Mutating a nanobody against a tail assembly chaperone

The starting design is a 114-residue nanobody modelled against a mostly helical surface of a tail assembly chaperone from Pseudomonadota.

Target sequence: MTDTQNKTAVAGADMAAFATRKTGNDGIRLSLSLPDGTPTDRYLVVRNFRSDAYRAKLAEIRERLAEGGKPTDAQREADRLSLIASLVAGWNFGTDCTQENVEAFLREAQLVAEQVDRVATDDDRFFGKGSSPSSSGSKVN

Starting nanobody: QVQLVESGGGLVQVGGSLRLSCVVSGSDFSRYDVGWYRQAPGKRREMVADIFFSGLLYYAGSVKGRFTISRDNAKKTSYLQMNNVKPEDTGVYYCRLSRFRDYWGQGTQVTVSS

Predicted complex (target, then binder):
Amino acid sequence: MTDTQNKTAVAGADMAAFATRKTGNDGIRLSLSLPDGTPTDRYLVVRNFRSDAYRAKLAEIRERLAEGGKPTDAQREADRLSLIASLVAGWNFGTDCTQENVEAFLREAQLVAEQVDRVATDDDRFFGKGSSPSSSGSKVN
Amino acid sequence: QVQLVESGGGLVQVGGSLRLSCVVSGSDFSRYDVGWYRQAPGKRREMVADIFFSGLLYYAGSVKGRFTISRDNAKKTSYLQMNNVKPEDTGVYYCRLSRFRDYWGQGTQVTVSS
Repeated sequence: MTDTQNKTAVAGADMAAFATRKTGNDGIRLSLSLPDGTPTDRYLVVRNFRSDAYRAKLAEIRERLAEGGKPTDAQREADRLSLIASLVAGWNFGTDCTQENVEAFLREAQLVAEQVDRVATDDDRFFGKGSSPSSSGSKVN
Repeated sequence: QVQLVESGGGLVQVGGSLRLSCVVSGSDFSRYDVGWYRQAPGKRREMVADIFFSGLLYYAGSVKGRFTISRDNAKKTSYLQMNNVKPEDTGVYYCRLSRFRDYWGQGTQVTVSS
């Protein structure tokens, strides 16, 4: 027997252990505190920065810049905010979790924007020992 | 305790090249946007080039095609390669880390002579 059947079997289970796309896209819960540090029952679901949503927003901005735009300071800051907002997959606020609504929230909640950014780039939170892919939008403390 | 130290400035002839370096300590450099700004005598400080944490690149129109910003996260260093320099490129060049807070270096002088 050639190794063709082994390749097929190995491509299934063994290779799946290295996969990061689904876990990064599904995201993890980030519990929010008030600016004074007081814990709340509010949370965001934060994607990894390798997520499809983040990469799509990045490509969108890159394309706009390639069309010869002359970015202002305001446009650069808006681009930064849009990238951070694309990392939010969900929340337990009453408002729909759309790109536009997330941008509006993070524009006023600069400390939260920083947390989203730091969490999204912390691979251990997504792929480390004890991490959980159970980010379903349920409340987490 | 975040510190930014620029180097590589000096005198350069019109049409020449310089490479500026910015070495950063006391931060997680890889998570910040890095920019180069310049201030000519009597003018306000202006953006020259910006490279986001994400890799997005922004250039002032006056330097696009002549200057290249880059970063080496392992060395916590940003570079500004200045090619085909012009007299209007004369000024003090500052490195900036941004995203959450702004940190600035002390600057390095670039003087373009004819």

All structures and binding changes here are computed, not measured, and reflect how a predictive model rates each variant's interface. Residues are numbered sequentially along each chain, not by an antibody scheme.

The binder's Y37, M47, D50, F52 and Y58 gather around target R76, while its D33 pairs with target R80. In CDR2, L56 rests on target L58, I61 and R62. In CDR3, R99 and F100 meet target D117. Each step mutates the best design so far, called the template.

1. What does Y58V, in CDR2, do?

Result: It scores far below the template. Binder Y58 lies against target L65, P71 and R76 and hydrogen-bonds to D79. With valine, the model cannot place the binder reliably, plausibly because this short side chain offers neither a broad ring nor a hydroxyl.

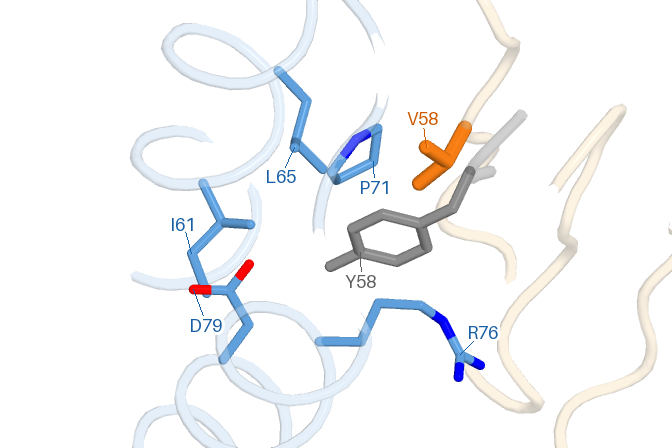
Y58V near target L65, P71, R76 and D79, with the old side chain gray, the new one orange and target residues blue. Throughout, dashed lines are the polar contacts of just the one model drawn; the description keeps to bonds found in a majority of the models.

2. How does Y58K fare?

Result: The variant scores far below the template, and its placement is uncertain. Lysine could in principle pair with target D79, but it lacks tyrosine's flat face and would bring positive charge near target R76.

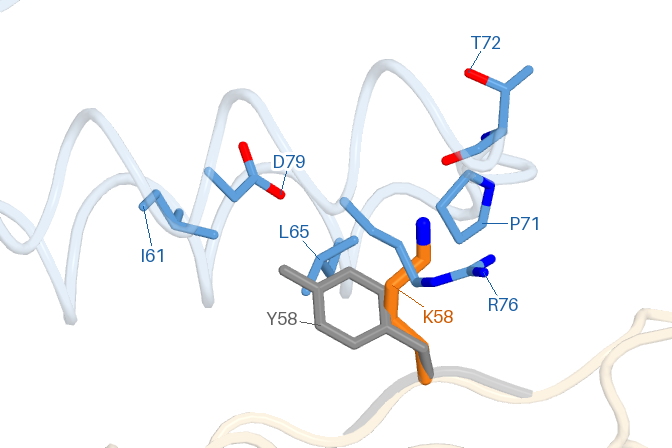
Y58K overlaid on the earlier design's pose, near target L65, P71, R76 and D79.

3. What follows from F52V and S54G, both in CDR2?

Result: Together they score below the template. Binder F52 touches target R76, D79 and R80, and S54 grazes target Y54, L58, R62 and L83. Neither smaller replacement keeps a stable contact. Lost packing probably outweighs a new contact between binder F100 and target R118, though the mutations' shares are unknown.

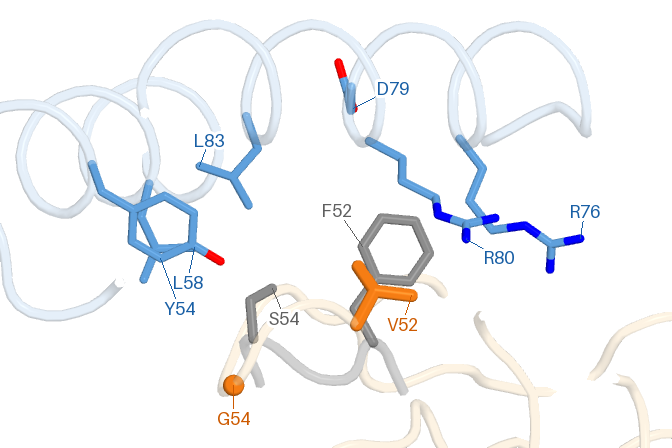
F52V and S54G with target Y54, L58, R76, D79, R80 and L83.

4. How do S54N in CDR2 and R101G in CDR3 compare with the template?

Result: The pair scores above it and becomes the new template. Where serine only brushed the surface, binder N54 hydrogen-bonds to target Y54, leans on L58 and forms a backbone hydrogen bond with R62. Binder position 101 has no lasting contact before or after, and F100 trades target E114 for R118. Asparagine's longer, polar side chain is a plausible contributor, but it is not tested alone.

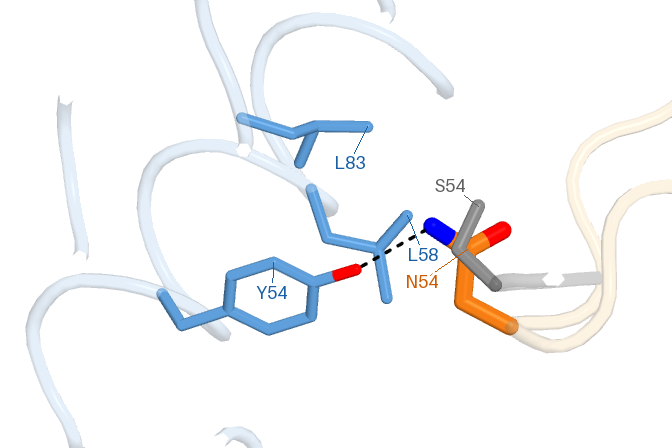
S54N beside target Y54, L58 and L83.

5. What happens with F52V and L56F in CDR2?

Result: This combination scores far below the template and yields no dependable pose. Valine removes the binder ring lying against target R76 and R80. Phenylalanine may crowd the spot where binder L56 meets target L58, I61 and R62. Either or both could be responsible.

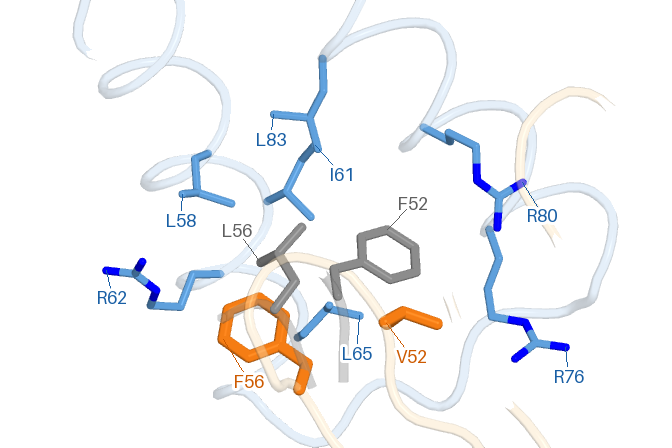
L56F and F52V with target L58, I61, R62, R76 and R80.

6. What do Y58Q in CDR2 and F100L in CDR3 do?

Result: They score far below the template, with the binding arrangement unresolved. Two binder rings disappear: Y58 from target L65, P71, R76 and D79, and F100 from target D117 and R118. Glutamine can hydrogen-bond and leucine is hydrophobic, but neither supplies a flat aromatic surface.

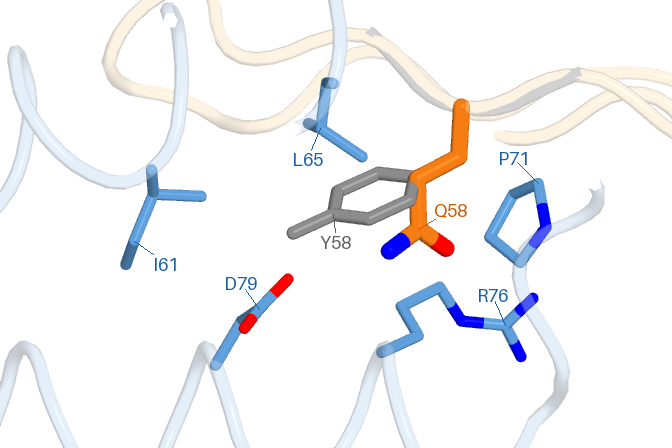
Y58Q overlaid on the earlier design's pose, near target L65, P71, R76 and D79.

7. How do R31K and Y32L, in CDR1, fare?

Result: Scoring above the template, both are carried forward. Binder K31 keeps arginine's hydrogen bond to the backbone of target T121 but drops its other contacts with that residue. Neither Y32 nor L32 consistently touches the target, and binder F52 loses contact with target R76. These contacts do not explain the gain.

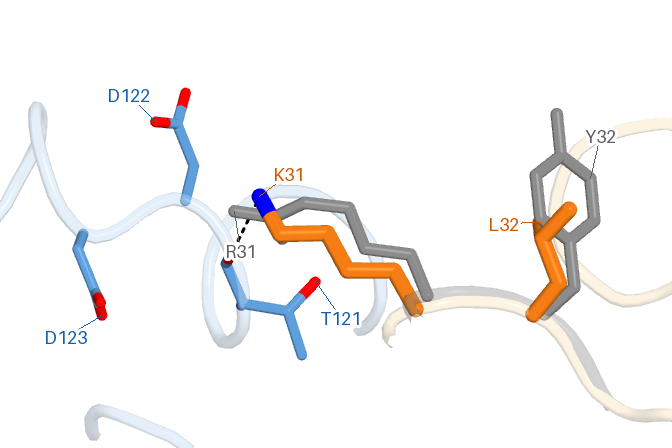
R31K and Y32L near target T121, D122 and D123.

8. What is the effect of F52Y in CDR2?

Result: It scores about level with the template, so phenylalanine stays. Binder F52 rests against target R80, whereas tyrosine only skims R76 and R80. The added hydroxyl appears to find no useful partner.

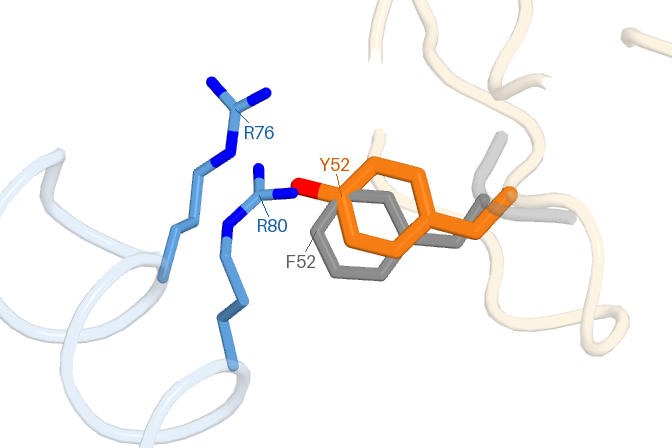
F52Y beside target R76 and R80.

9. What comes of D50N and F53L in CDR2?

Result: The double mutant scores far below the template and cannot be positioned with confidence. Neutral asparagine cannot form binder D50's salt bridge with target R76. Leucine replaces a ring that sits against target F49 and T121. Both losses could matter.

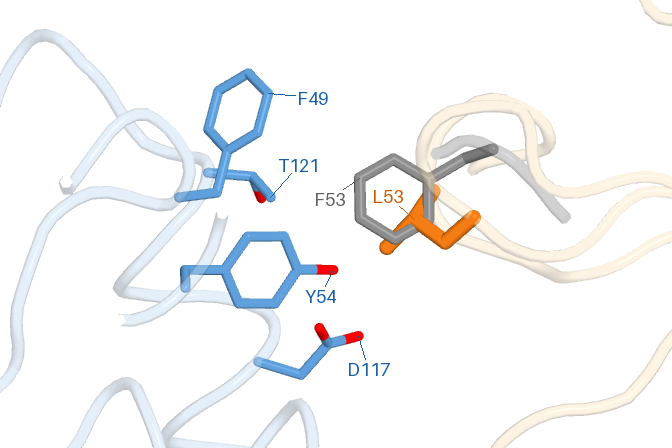
F53L with target F49, Y54, D117 and T121.

10. How do F53I in CDR2 and R99E in CDR3 perform?

Result: They score far below the template, leaving the pose in doubt. Binder R99 forms a salt bridge with target D117 and hydrogen-bonds to its backbone and to T121. Glutamate would be expected to repel D117. Isoleucine also removes the ring facing target F49, so the charge reversal may not act alone.

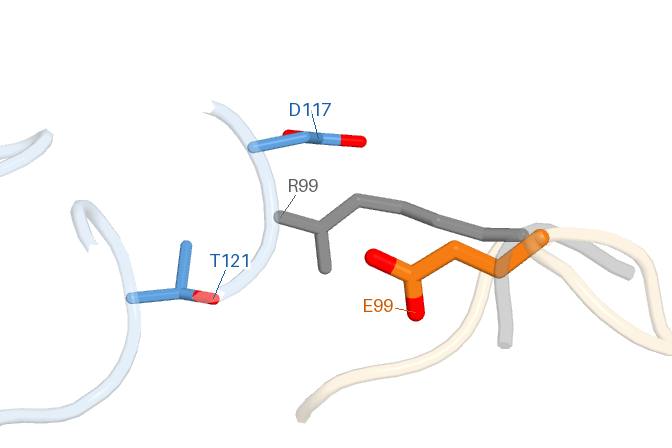
R99E overlaid on the earlier design's pose, near target D117 and T121.

11. What if Y58F in CDR2 is combined with F100Y in CDR3?

Result: The pair scores far below the template. Binder F58 still meets target L65, P71 and R76 but cannot hydrogen-bond to D79. Binder Y100 keeps contact with target R118 and swaps packing on D117 for hydrogen bonds to that residue's backbone and to T121. Elsewhere, binder K31 and M47 lose contacts while F52, L56 and K64 gain some, suggesting a small shift in seating.

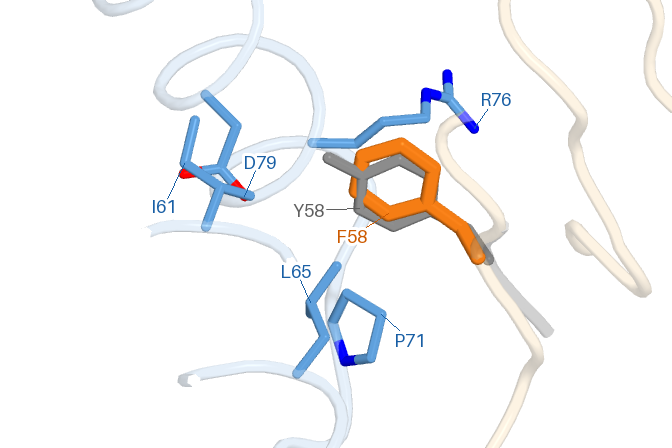
Y58F among target I61, L65, P71, R76 and D79.

12. What does F100Y do alone?

Result: It scores below the template. Binder Y100 hydrogen-bonds to target T121 and the backbones of D117 and R118, but no longer packs against D117. The new bonds may not repay that loss or the cost of taking a hydroxyl out of water. The larger drop in step 11 suggests that binder Y58's hydroxyl matters too.

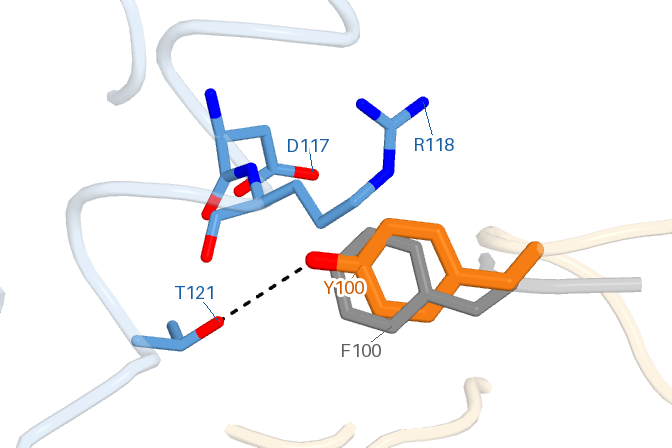
F100Y beside target D117, R118 and T121.

13. What follows from D33G in CDR1 and N54G in CDR2?

Result: The variant scores far below the template. Binder position 33 loses its salt bridge with target R80. Position 54 retains the backbone hydrogen bond with target R62 but lets go of target Y54 and L58. Binder F53 also leaves target F49 and T121, and R99 loses its bond to T121, so two glycines may loosen the surrounding interface.

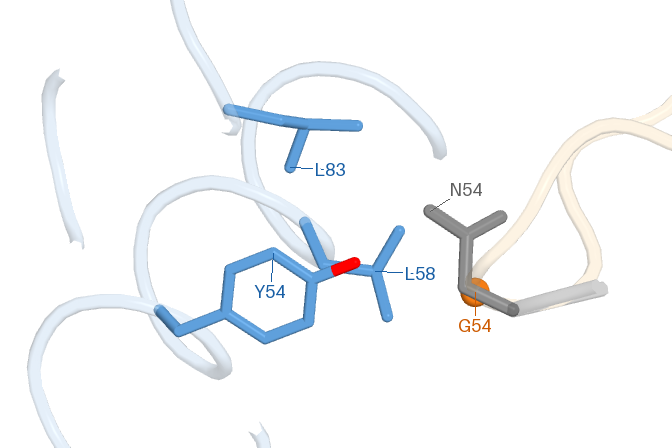
N54G near target Y54, L58 and L83.

14. How does F52W, in CDR2, compare?

Result: Tryptophan scores above the template and is kept. Binder F52 touches only target R80, while W52 spans R76, R80 and L83. Its larger ring system probably covers more of the arginine side chains while reaching the hydrophobic leucine, something tyrosine's hydroxyl does not achieve.

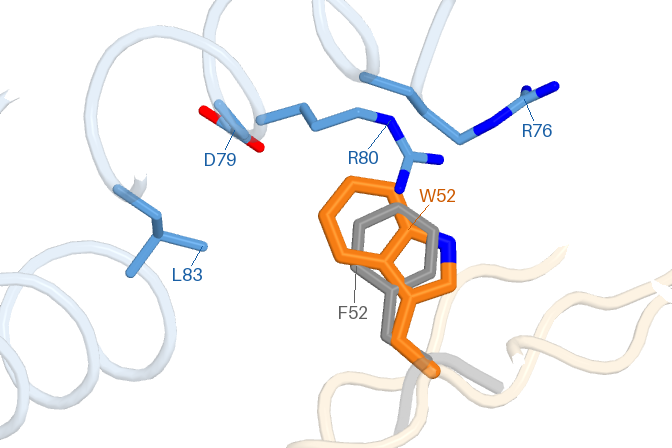
F52W among target R76, D79, R80 and L83.

15. What do F53P in CDR2 and F100V in CDR3 do?

Result: These mutations score far below the template. Binder position 53 loses target F49 and T121, and position 100 loses target D117 and R118. Binder K31 and R99 shed hydrogen bonds as well. Binder Y37 gains one to target R76, but binder R96 comes near that like-charged residue. The smaller side chains probably cannot reach their partners, and proline may also distort the loop.

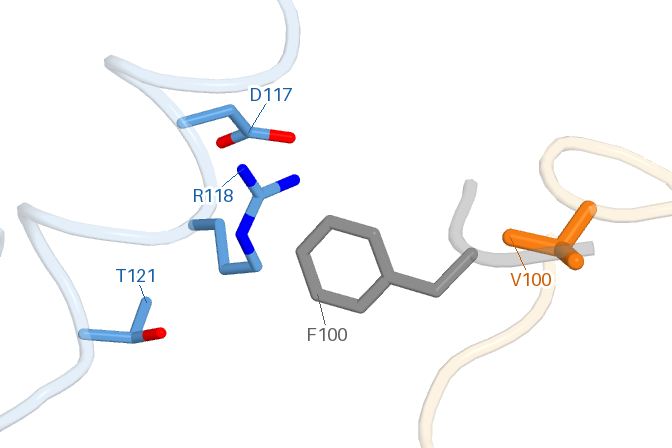
F100V near target D117, R118 and T121.

16. What is the effect of Y59F in CDR2?

Result: The score is essentially unchanged, and the template stays. Either binder ring only brushes target P71, so this hydroxyl seems to contribute little to the interface.

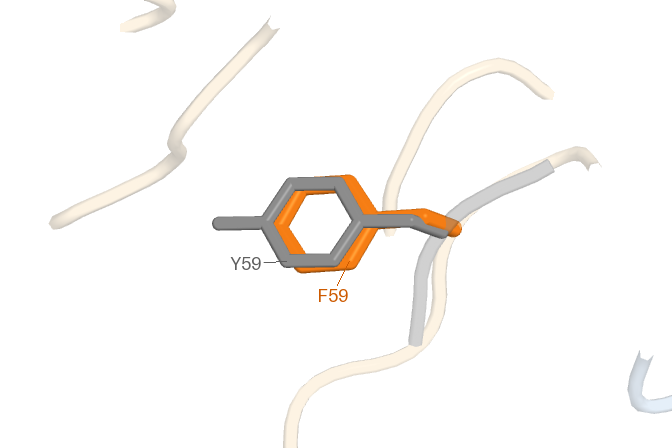
Y59F, with no target residue close enough to be drawn.

17. How do R99A and F100D, in CDR3, fare?

Result: Together they score far below the template. Binder A99 gives up arginine's salt bridge and hydrogen bonds with target D117 and T121. Binder D100 only grazes target R118, where phenylalanine lay against both D117 and R118, and its charge may be unwelcome near D117. Binder Y58 gains packing with target D79, while binder R96 approaches the positive target R76. The loss of CDR3's hold is the likely cause.

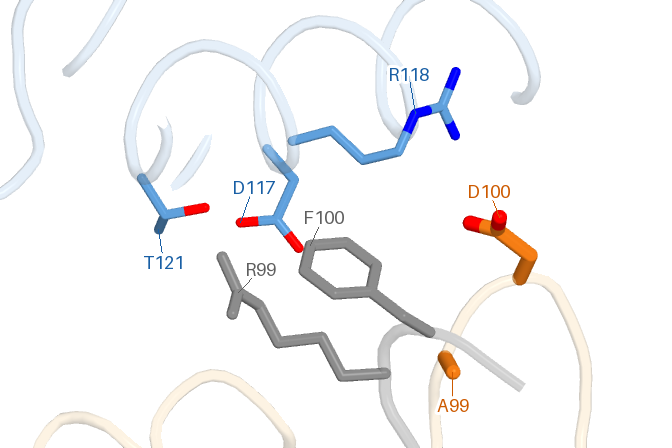
R99A and F100D with target D117, R118 and T121.

The best design overall comes from step 14. It carries R31K, Y32L, F52W, S54N and R101G, scores far above the start and has a confidently predicted interface.

Final nanobody: QVQLVESGGGLVQVGGSLRLSCVVSGSDFSKLDVGWYRQAPGKRREMVADIWFNGLLYYAGSVKGRFTISRDNAKKTSYLQMNNVKPEDTGVYYCRLSRFGDYWGQGTQVTVSS

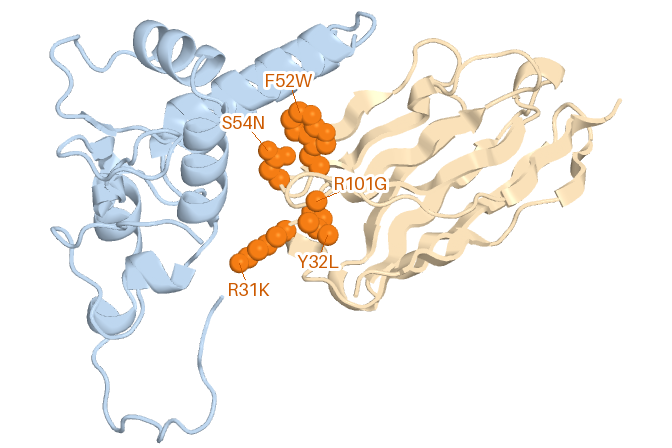
The final complex, with the target pale blue, the binder pale orange and side chains that differ from the start as orange spheres.

The predictions favor a binder that surrounds the target's arginines with acids and aromatic rings. Binder D50 pairs with target R76, and D33 with target R80. Tryptophan is the best residue tried at binder position 52, covering both arginines and target L83. Binder position 58 favors tyrosine, with a ring for target L65, P71 and R76 and a hydroxyl for D79.

Around target D117, R118 and T121, the favored binder residues are a positive R99 and an aromatic F100 with no hydroxyl. Binder F53 covers target F49 and T121, a polar N54 bonds to target Y54, and an aliphatic L56 fits target L58, I61 and R62. Support for binder positions 33, 50, 53, 54, 56 and 99 comes only from paired mutations, so their individual weights are uncertain.

The predictions argue against shrinking the contacting rings, removing or reversing the salt-bridging charges, replacing binder Y58 or adding a hydroxyl to binder F100.